The binder covered a largely helical surface of FlgB, a flagellar basal body rod protein from Solirubrobacterales. The site followed a long target helix, charged at one end and mostly hydrophobic further along, and extended onto neighbouring helices.

Target sequence: MSLFDSTQLALESALRGSSMRQELLTNNLANINTPGYQRQDLDFHSALQAAQASGNDPTEVTFRPSTDPSRVVRPDGSGLDADQESAALAKNTLEYQALVQVMGARTAIMQTALGVR

Starting minibinder, 92 residues: SEATVEALMEYFREELSPESWERLLALLEAAAEAGGDFEFEADDFDDEVYRAFVKLLVTRPGIEPEQLSFIAGLLGPGFEERFLRIYRELQQ

Co-folded model of the target and the binder:
């Protein structure tokens, strides 16, 4: 396996993690007024960084969503902030787009390096 | 996608000095002649290339430094330090 394959697999795993996080944050917003709903999130950064530090295959990283019991929608509708969830969602969208751009730059470099003129 | 690749290369052509652009192209051609198990290292790219790329990421799409650090770390050894140093220089 070449080093390009390892970096590409890590970027693809990060896209997968970011995509999962997008779904969780979307669910938070959809349930902003659902009493008993606990805020969900995914720390895919830590999961991938741990795999990288241990030399593990990034495609085998299991992303484990978590809930935060301190961030629960209360019967009066308080507990989650729609503006905060929307900001987190927007920030994750920007990260996803940046990962796509980085993968695009790698593709352009690899295509040029392999003789695509 | 192919349209994204073309837009990125045009961005670099416009952002880099003619000398830096030609060095980048020469690096890519040398990598192609070296063959299949090619590996770019952080020191293969000059500061102009890093500046253009970091500027791109922090303006289009506009990510935060924590996101920049994470993404740079996925590229391999040395990239994170280089990206963050350039980011700090862009902030003045």
């Amino acid at each position: 396996m070449s080093l390009f394959d390892s970096t590409q697999l890590a970027l693809e795993s990060a896209l997968r993690g970011s995509s999962m996080r997008q779904e969780l944050l979307t669910n938070n917003l959809a349930n902003i007024n659902t009493p008993g709903y606990q805020r969900q999130d995914l720390d895919f950064h830590s999961a991938l960084q741990a795999a990288q530090a241990s030399g593990n295959d990034p495609t085998e990283v299991t992303f484990r969503p978590s809930t935060d019991p301190s961030r629960v929608v209360r019967p009066d509708g308080s507990g989650l902030d729609a503006d905060q969830e929307s900001a987190a969602l927007a920030k994750n969208t920007l990260e996803y787009q940046a990962l796509v751009q980085v993968m695009g730059a790698r593709t352009a470099i690899m295509q040029t390096a392999l003789g695509v003129r | 996608s192919e349209a994204t690749v073309e837009a990125l290369m045009e961005y670099f052509r416009e952002e880099l000095s003619p000398e830096s652009w030609e060095r980048l192209l020469a690096l890519l051609e040398a990598a192609a002649e070296a063959g299949g198990d090619f590996e770019f290292e952080a020191d293969d790219f000059d500061d102009e290339v890093y500046r253009a790329f970091v500027k791109l990421l922090v303006t289009r799409p506009g990510i935060e430094p924590e996101q920049l650090s994470f993404i740079a770390g996925l590229l391999g050894p040395g990239f994170e330090e280089r990206f963050l140093r350039i980011y700090r220089e862009l902030q003045q």

Nothing was measured in the lab: the structures and all effects on binding were computed.

## Variant 1: V5A/P61V

Binder V5, in helix 1, rested against target A108, while P61 in helix 3 touched target L94, Q97 and A98. The pair was predicted to be helpful and became the running best.

A5 reached target T107 as well as A108, and V61 kept the proline's partners, although binder R60 lost a backbone hydrogen bond to target Q101. Alanine may have let helix 1 sit closer, or removing proline may have relaxed helix 3. Neither swap was tested alone.

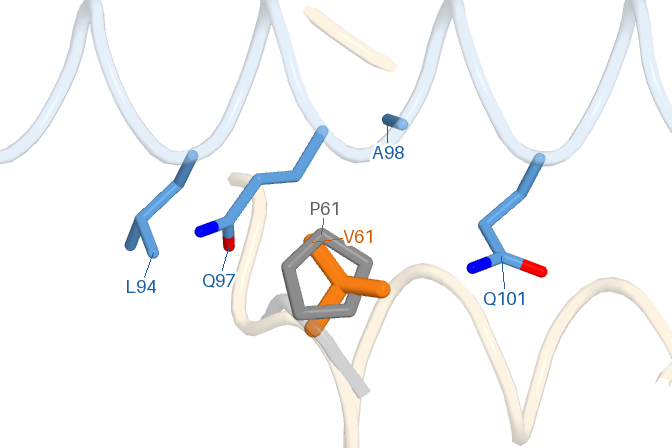
P61V beside target L94, Q97, A98 and Q101, with the old side chain in gray, the new one in orange and target residues in blue. Here and below, any dashes link polar atoms that lie close in one sampled model; a bond that most other predictions lack is treated as absent in the text.

## Variant 2: E66S/Q67N

In binder helix 4, E66 formed a salt bridge with target K91. Q67 lay against target K91 and E95, hydrogen bonding to E95 and the K91 backbone. This variant ranked far worse.

S66 had no stable partner, and N67 held only E95. Binder E64 also lost its packing against K91. Removing a charge and shortening the amide's reach probably loosened the hold around that lysine.

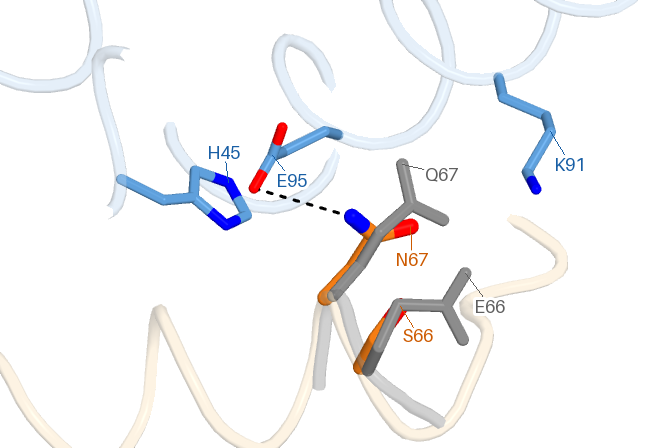
E66S and Q67N with target H45, K91 and E95.

## Variant 3: E2H/V61M

Binder E2, in helix 1, only grazed target Q111, and V61 sat against target L94, Q97 and A98. The swaps were predicted to be harmless, but with no gain they were not kept.

H2 remained peripheral. M61 exchanged target L94 for Q101, suggesting some freedom in how a hydrophobic side chain covered this patch.

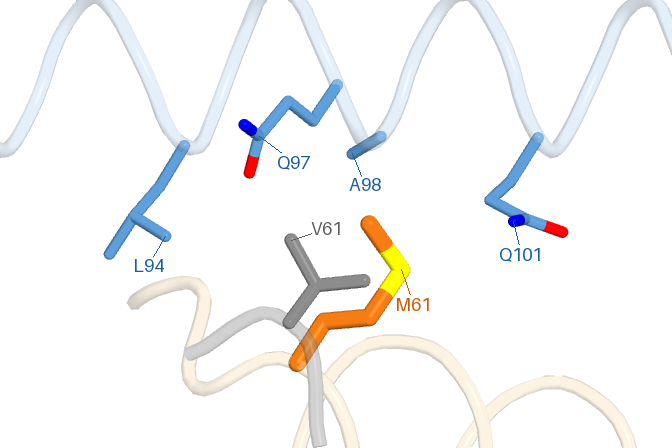
V61M with target L94, Q97, A98 and Q101.

## Variant 4: L28R/L57D

L28 in binder helix 2 touched target I109 and T112, and L57 in helix 3 met target A98 and Q101. The result was a large predicted loss.

The binder could not be placed reliably, so there were no new contacts to interpret. Burying charges against a mostly nonpolar surface was the likely problem, though either swap could have been responsible.

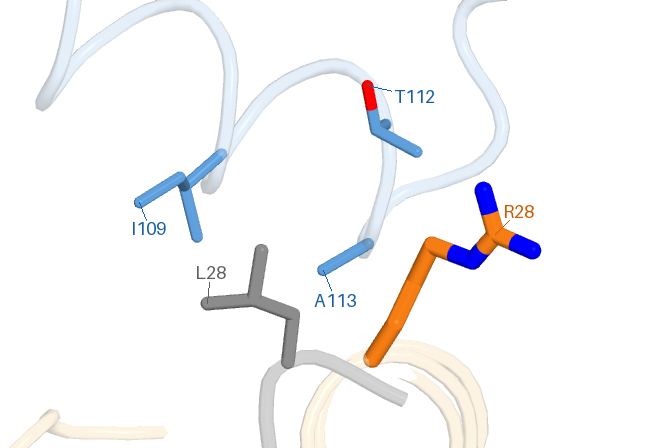
L28R with target I109, T112 and A113.

## Variant 5: E2H/L74Y

Binder E2 lay at the fringe near target Q111, while L74 in helix 4 contacted target L11. The variant ranked about level with the running best, which stayed in place.

H2 changed little. Y74 spread across target A10, L11, A14, H45, L48 and L99 and hydrogen bonded to H45. However, binder L57, V61 and I63 lost contacts around target L94 and A98, and binder E66 approached the similarly charged target E95. These changes may have cancelled out.

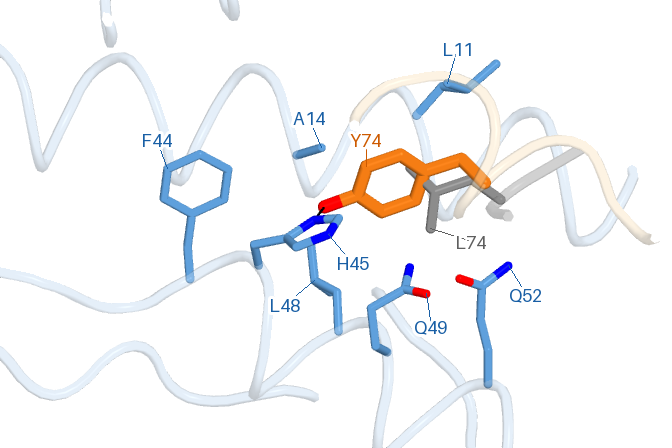
L74Y among target L11, A14, H45 and L48.

## Variant 6: G62M/G73L

Binder loop residue G62 brushed target L94, and G73 in helix 4 made a backbone hydrogen bond to target Q52. With both replaced, the design was predicted to bind worse.

Neither larger side chain found a new partner. The bond to Q52 survived, but binder Q67 lost its hydrogen bond to target E95. The added bulk may have disturbed the fit for nothing in return.

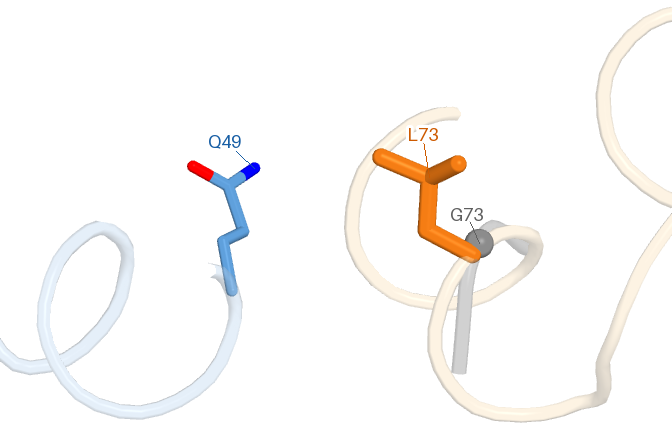
G73L near target Q49.

## Variant 7: I63Q/Q67V

Binder I63, in the loop before helix 4, leaned on target L94 and A98, while Q67 hydrogen bonded to target K91 and E95. These swaps were predicted to be very harmful.

Q63 kept A98 and bonded to the L94 backbone, whereas V67 merely touched E95. Binder V61 and E64 also lost packing. Valine's side chain cannot hydrogen bond, which plausibly mattered, as might putting a polar residue on a hydrophobic patch.

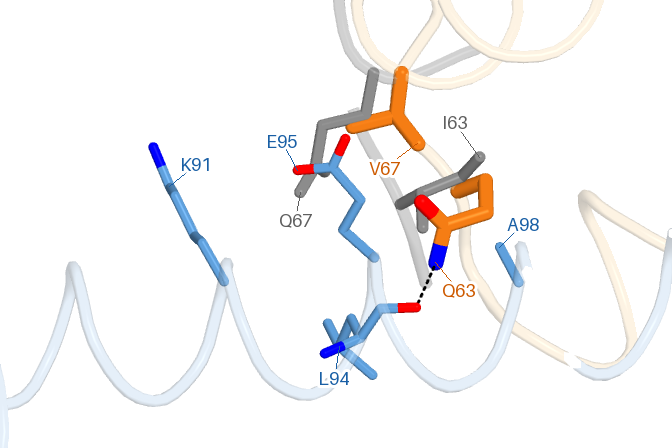
I63Q and Q67V with target K91, L94, E95 and A98.

## Variant 8: T4V/L8V

In binder helix 1, T4 skimmed target V100, Q101 and G104, and L8 contacted target G104 and A105. The pair ranked better and was carried forward.

V4 settled against the residues threonine had only skimmed. V8 kept just A105, and binder I71 lost target V102. Exchanging threonine's hydroxyl for a methyl probably suited the surface around V100, though the smaller residue at position 8 could also have helped.

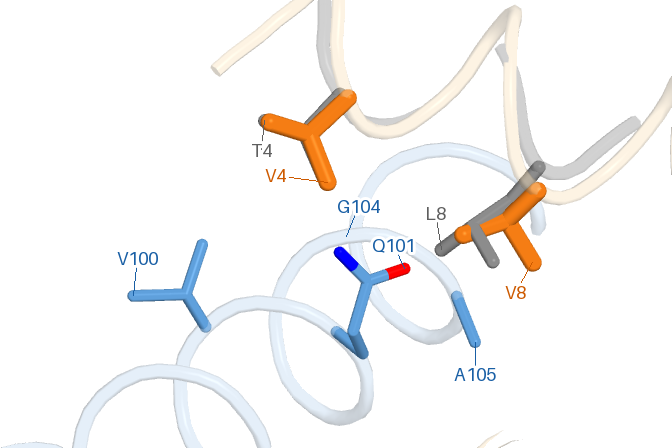
T4V and L8V with target V100, Q101, G104 and A105.

## Variant 9: G36Y/E64W

Both positions lay in binder loops: G36 hardly reached target M1 and S2, while E64 formed a salt bridge with target K91. A predicted loss followed.

Y36 found target M110, and W64 lay against K91 without the charge pairing. Binder V4 also lost target Q101. The aromatic contacts may not have repaid the missing salt bridge or the glycine's flexibility.

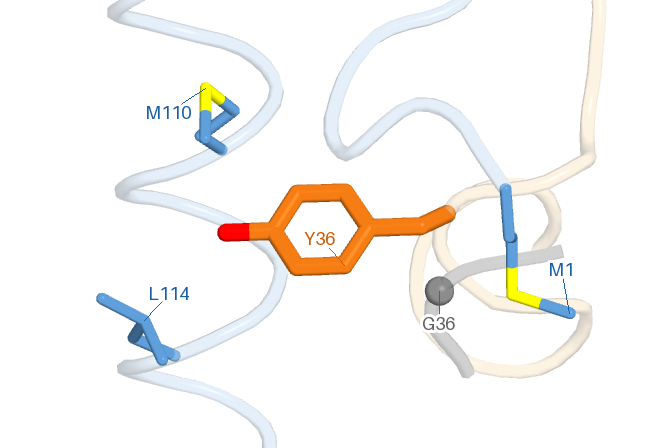
G36Y with target M1, M110 and L114.

## Variant 10: L28S/E64D

Binder L28 sat against target I109 and T112, and E64 both touched and paired with target K91. This variant was predicted to bind better and became the running best.

S28 still touched I109 and now hydrogen bonded to its backbone, while D64 preserved the salt bridge. Binder L24 and F45 gained contact with target I109, and binder F40 with target M110, although V4 lost target G104. The small serine may have let its hydrophobic neighbours close in, but its effect was not separated from that of D64.

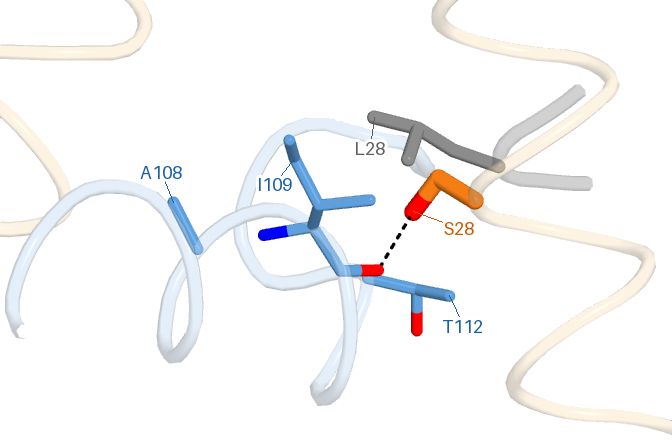
L28S with target A108, I109 and T112.

## Variant 11: E6R/E22A

Neither E6 in binder helix 1 nor E22 in helix 2 had a lasting target contact. Predicted binding was essentially unchanged, and the swaps were dropped.

R6 and A22 found no stable partners either, which probably explained the tolerance. Elsewhere, binder S28 gained a hydrogen bond to the target A113 backbone, and F53 lost target Q101.

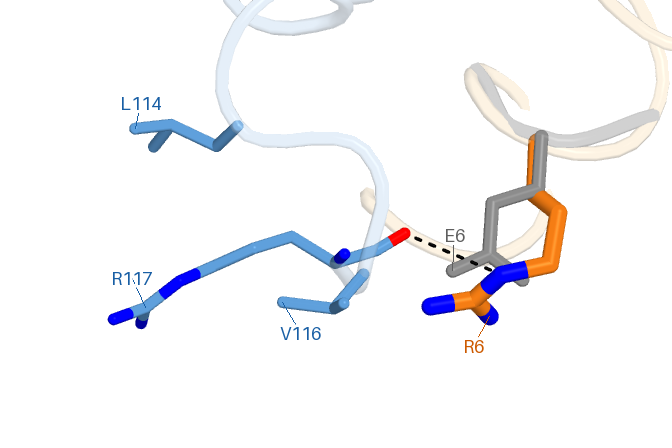
E6R with target L114, V116 and R117.

## Variant 12: E22H/L74M

Binder E22 did not engage the target, and L74 touched target L11. This pair ranked about the same and was not retained.

H22 stayed unengaged, while M74 shifted to target L48. Trading one leucine partner for another appeared to be an even exchange.

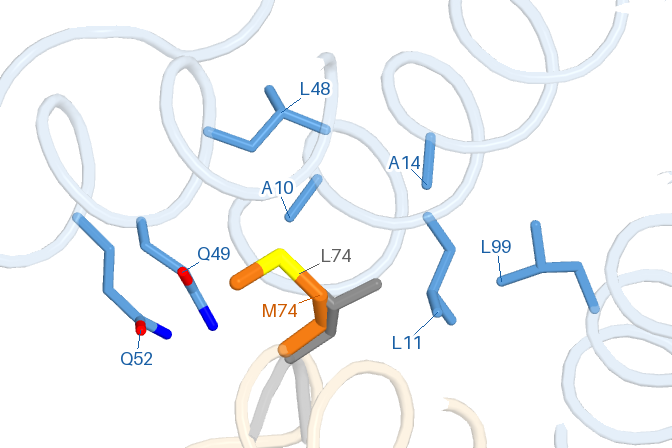
L74M with target L11, A14, L48 and L99.

## Variant 13: L57Y/F70D

Binder L57 contacted target A98 and V102, while F70 in helix 4 nestled among target A14, F44, H45, L48 and Q49. The design was predicted to bind far worse.

Y57 kept only V102. D70 kept only H45 and sat near the negative charge of target E95. Emptying a hydrophobic pocket and adding repulsion was a likely cause, with the bulkier Y57 possibly contributing.

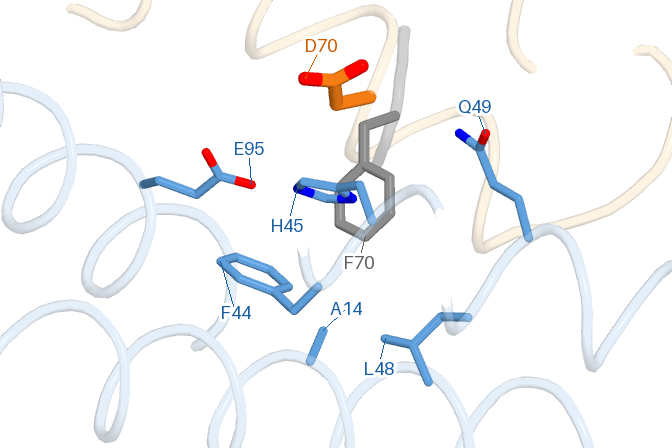
F70D with target A14, F44, H45, L48, Q49 and E95.

## Variant 14: Q67N/L75H

In binder helix 4, Q67 linked target K91 and E95, and L75 rested on target L11. The predicted loss was large.

N67 touched E95 but made neither of glutamine's hydrogen bonds, while H75 contacted target T7 and L11. Every replacement of Q67 had now accompanied a steep drop, suggesting that its length and amide both mattered, although it was never changed alone.

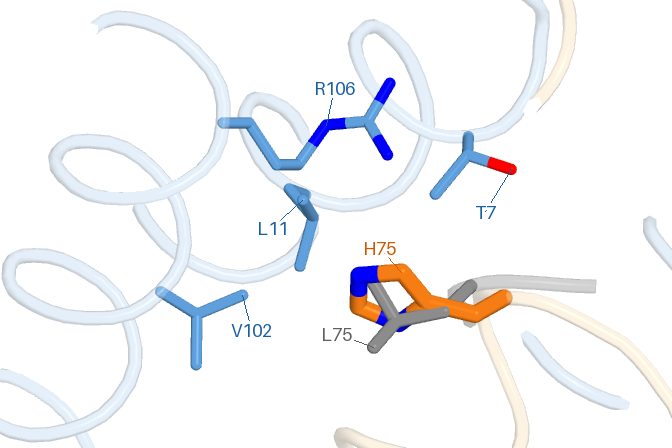
L75H with target T7, L11, V102 and R106.

## Variant 15: S28N/F70Y

Binder S28 hydrogen bonded to the target I109 backbone, and F70 occupied the pocket around target A14, F44 and L48. Together, the swaps ranked far worse.

N28 kept the bond and added contact with target A113. Y70 hydrogen bonded to target H45 and touched E95 but lost the rest of the pocket. Binder Q67 also let go of E95, and G73 of target Q52. The pocket seemingly could not accommodate the extra hydroxyl, though N28 was not ruled out.

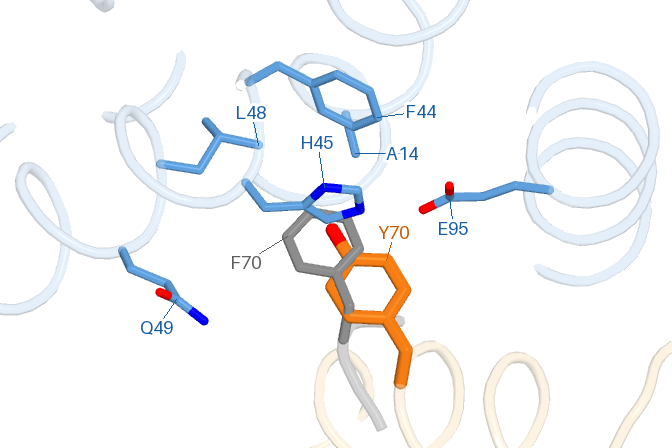
F70Y with target A14, F44, H45, L48, Q49 and E95.

## Variant 16: W21E/L24I

In binder helix 2, W21 had no consistent target partner, and L24 touched target I109. The change was predicted to be harmless and left the running best standing.

E21 remained free of the target and I24 kept I109, so the similar hydrophobic side chain apparently did the same job.

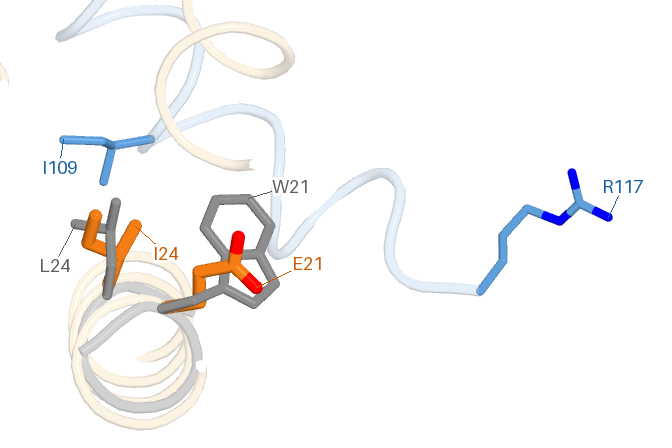
W21E and L24I with target I109 and R117.

## The resulting design and what the target favored

Variant 10 was the overall best. It carried T4V/A5's earlier swap V5A, together with L8V/L28S/P61V/E64D, and ranked far better than the start, with a confidently predicted interface.

Final sequence: SEAVAEAVMEYFREELSPESWERLLALSEAAAEAGGDFEFEADDFDDEVYRAFVKLLVTRVGIDPEQLSFIAGLLGPGFEERFLRIYRELQQ

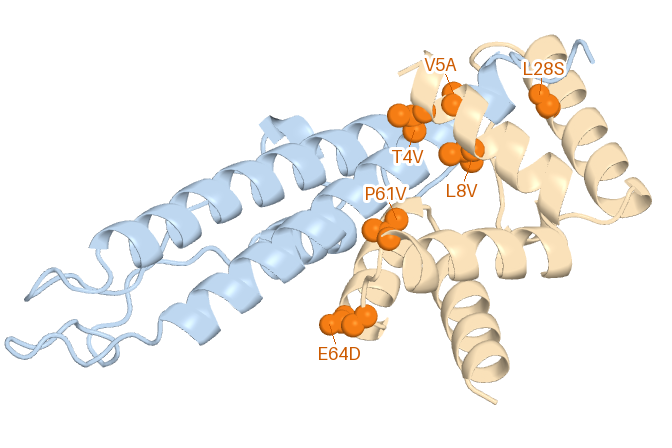
The whole final complex, with the target in pale blue, the binder in pale orange and side chains that differ from the start as orange spheres.

The predictions favored compact nonpolar residues at binder positions 4, 5 and 8, facing target V100 to A108. Hydrophobic binder F53, L57, V61, I63 and I71 covered target L94 to A105. Around target I109 and M110, the preferred arrangement was a small hydrogen bonding residue at binder position 28, flanked by L24, F40 and F45.

Although the swaps always came in pairs, the clearest predicted preferences were phenylalanine at binder position 70 for the pocket around target F44 and L48, and glutamine at 67 to span target K91 and E95. Acidic residues at binder positions 64 and 66 complemented K91, while 2, 6, 21, 22 and 74 tolerated the replacements tried. The predictions argued against charge at 57 or 70, a hydroxyl on F70, shortening Q67, removing the acids beside target K91, and adding bulk at the binder glycines tested.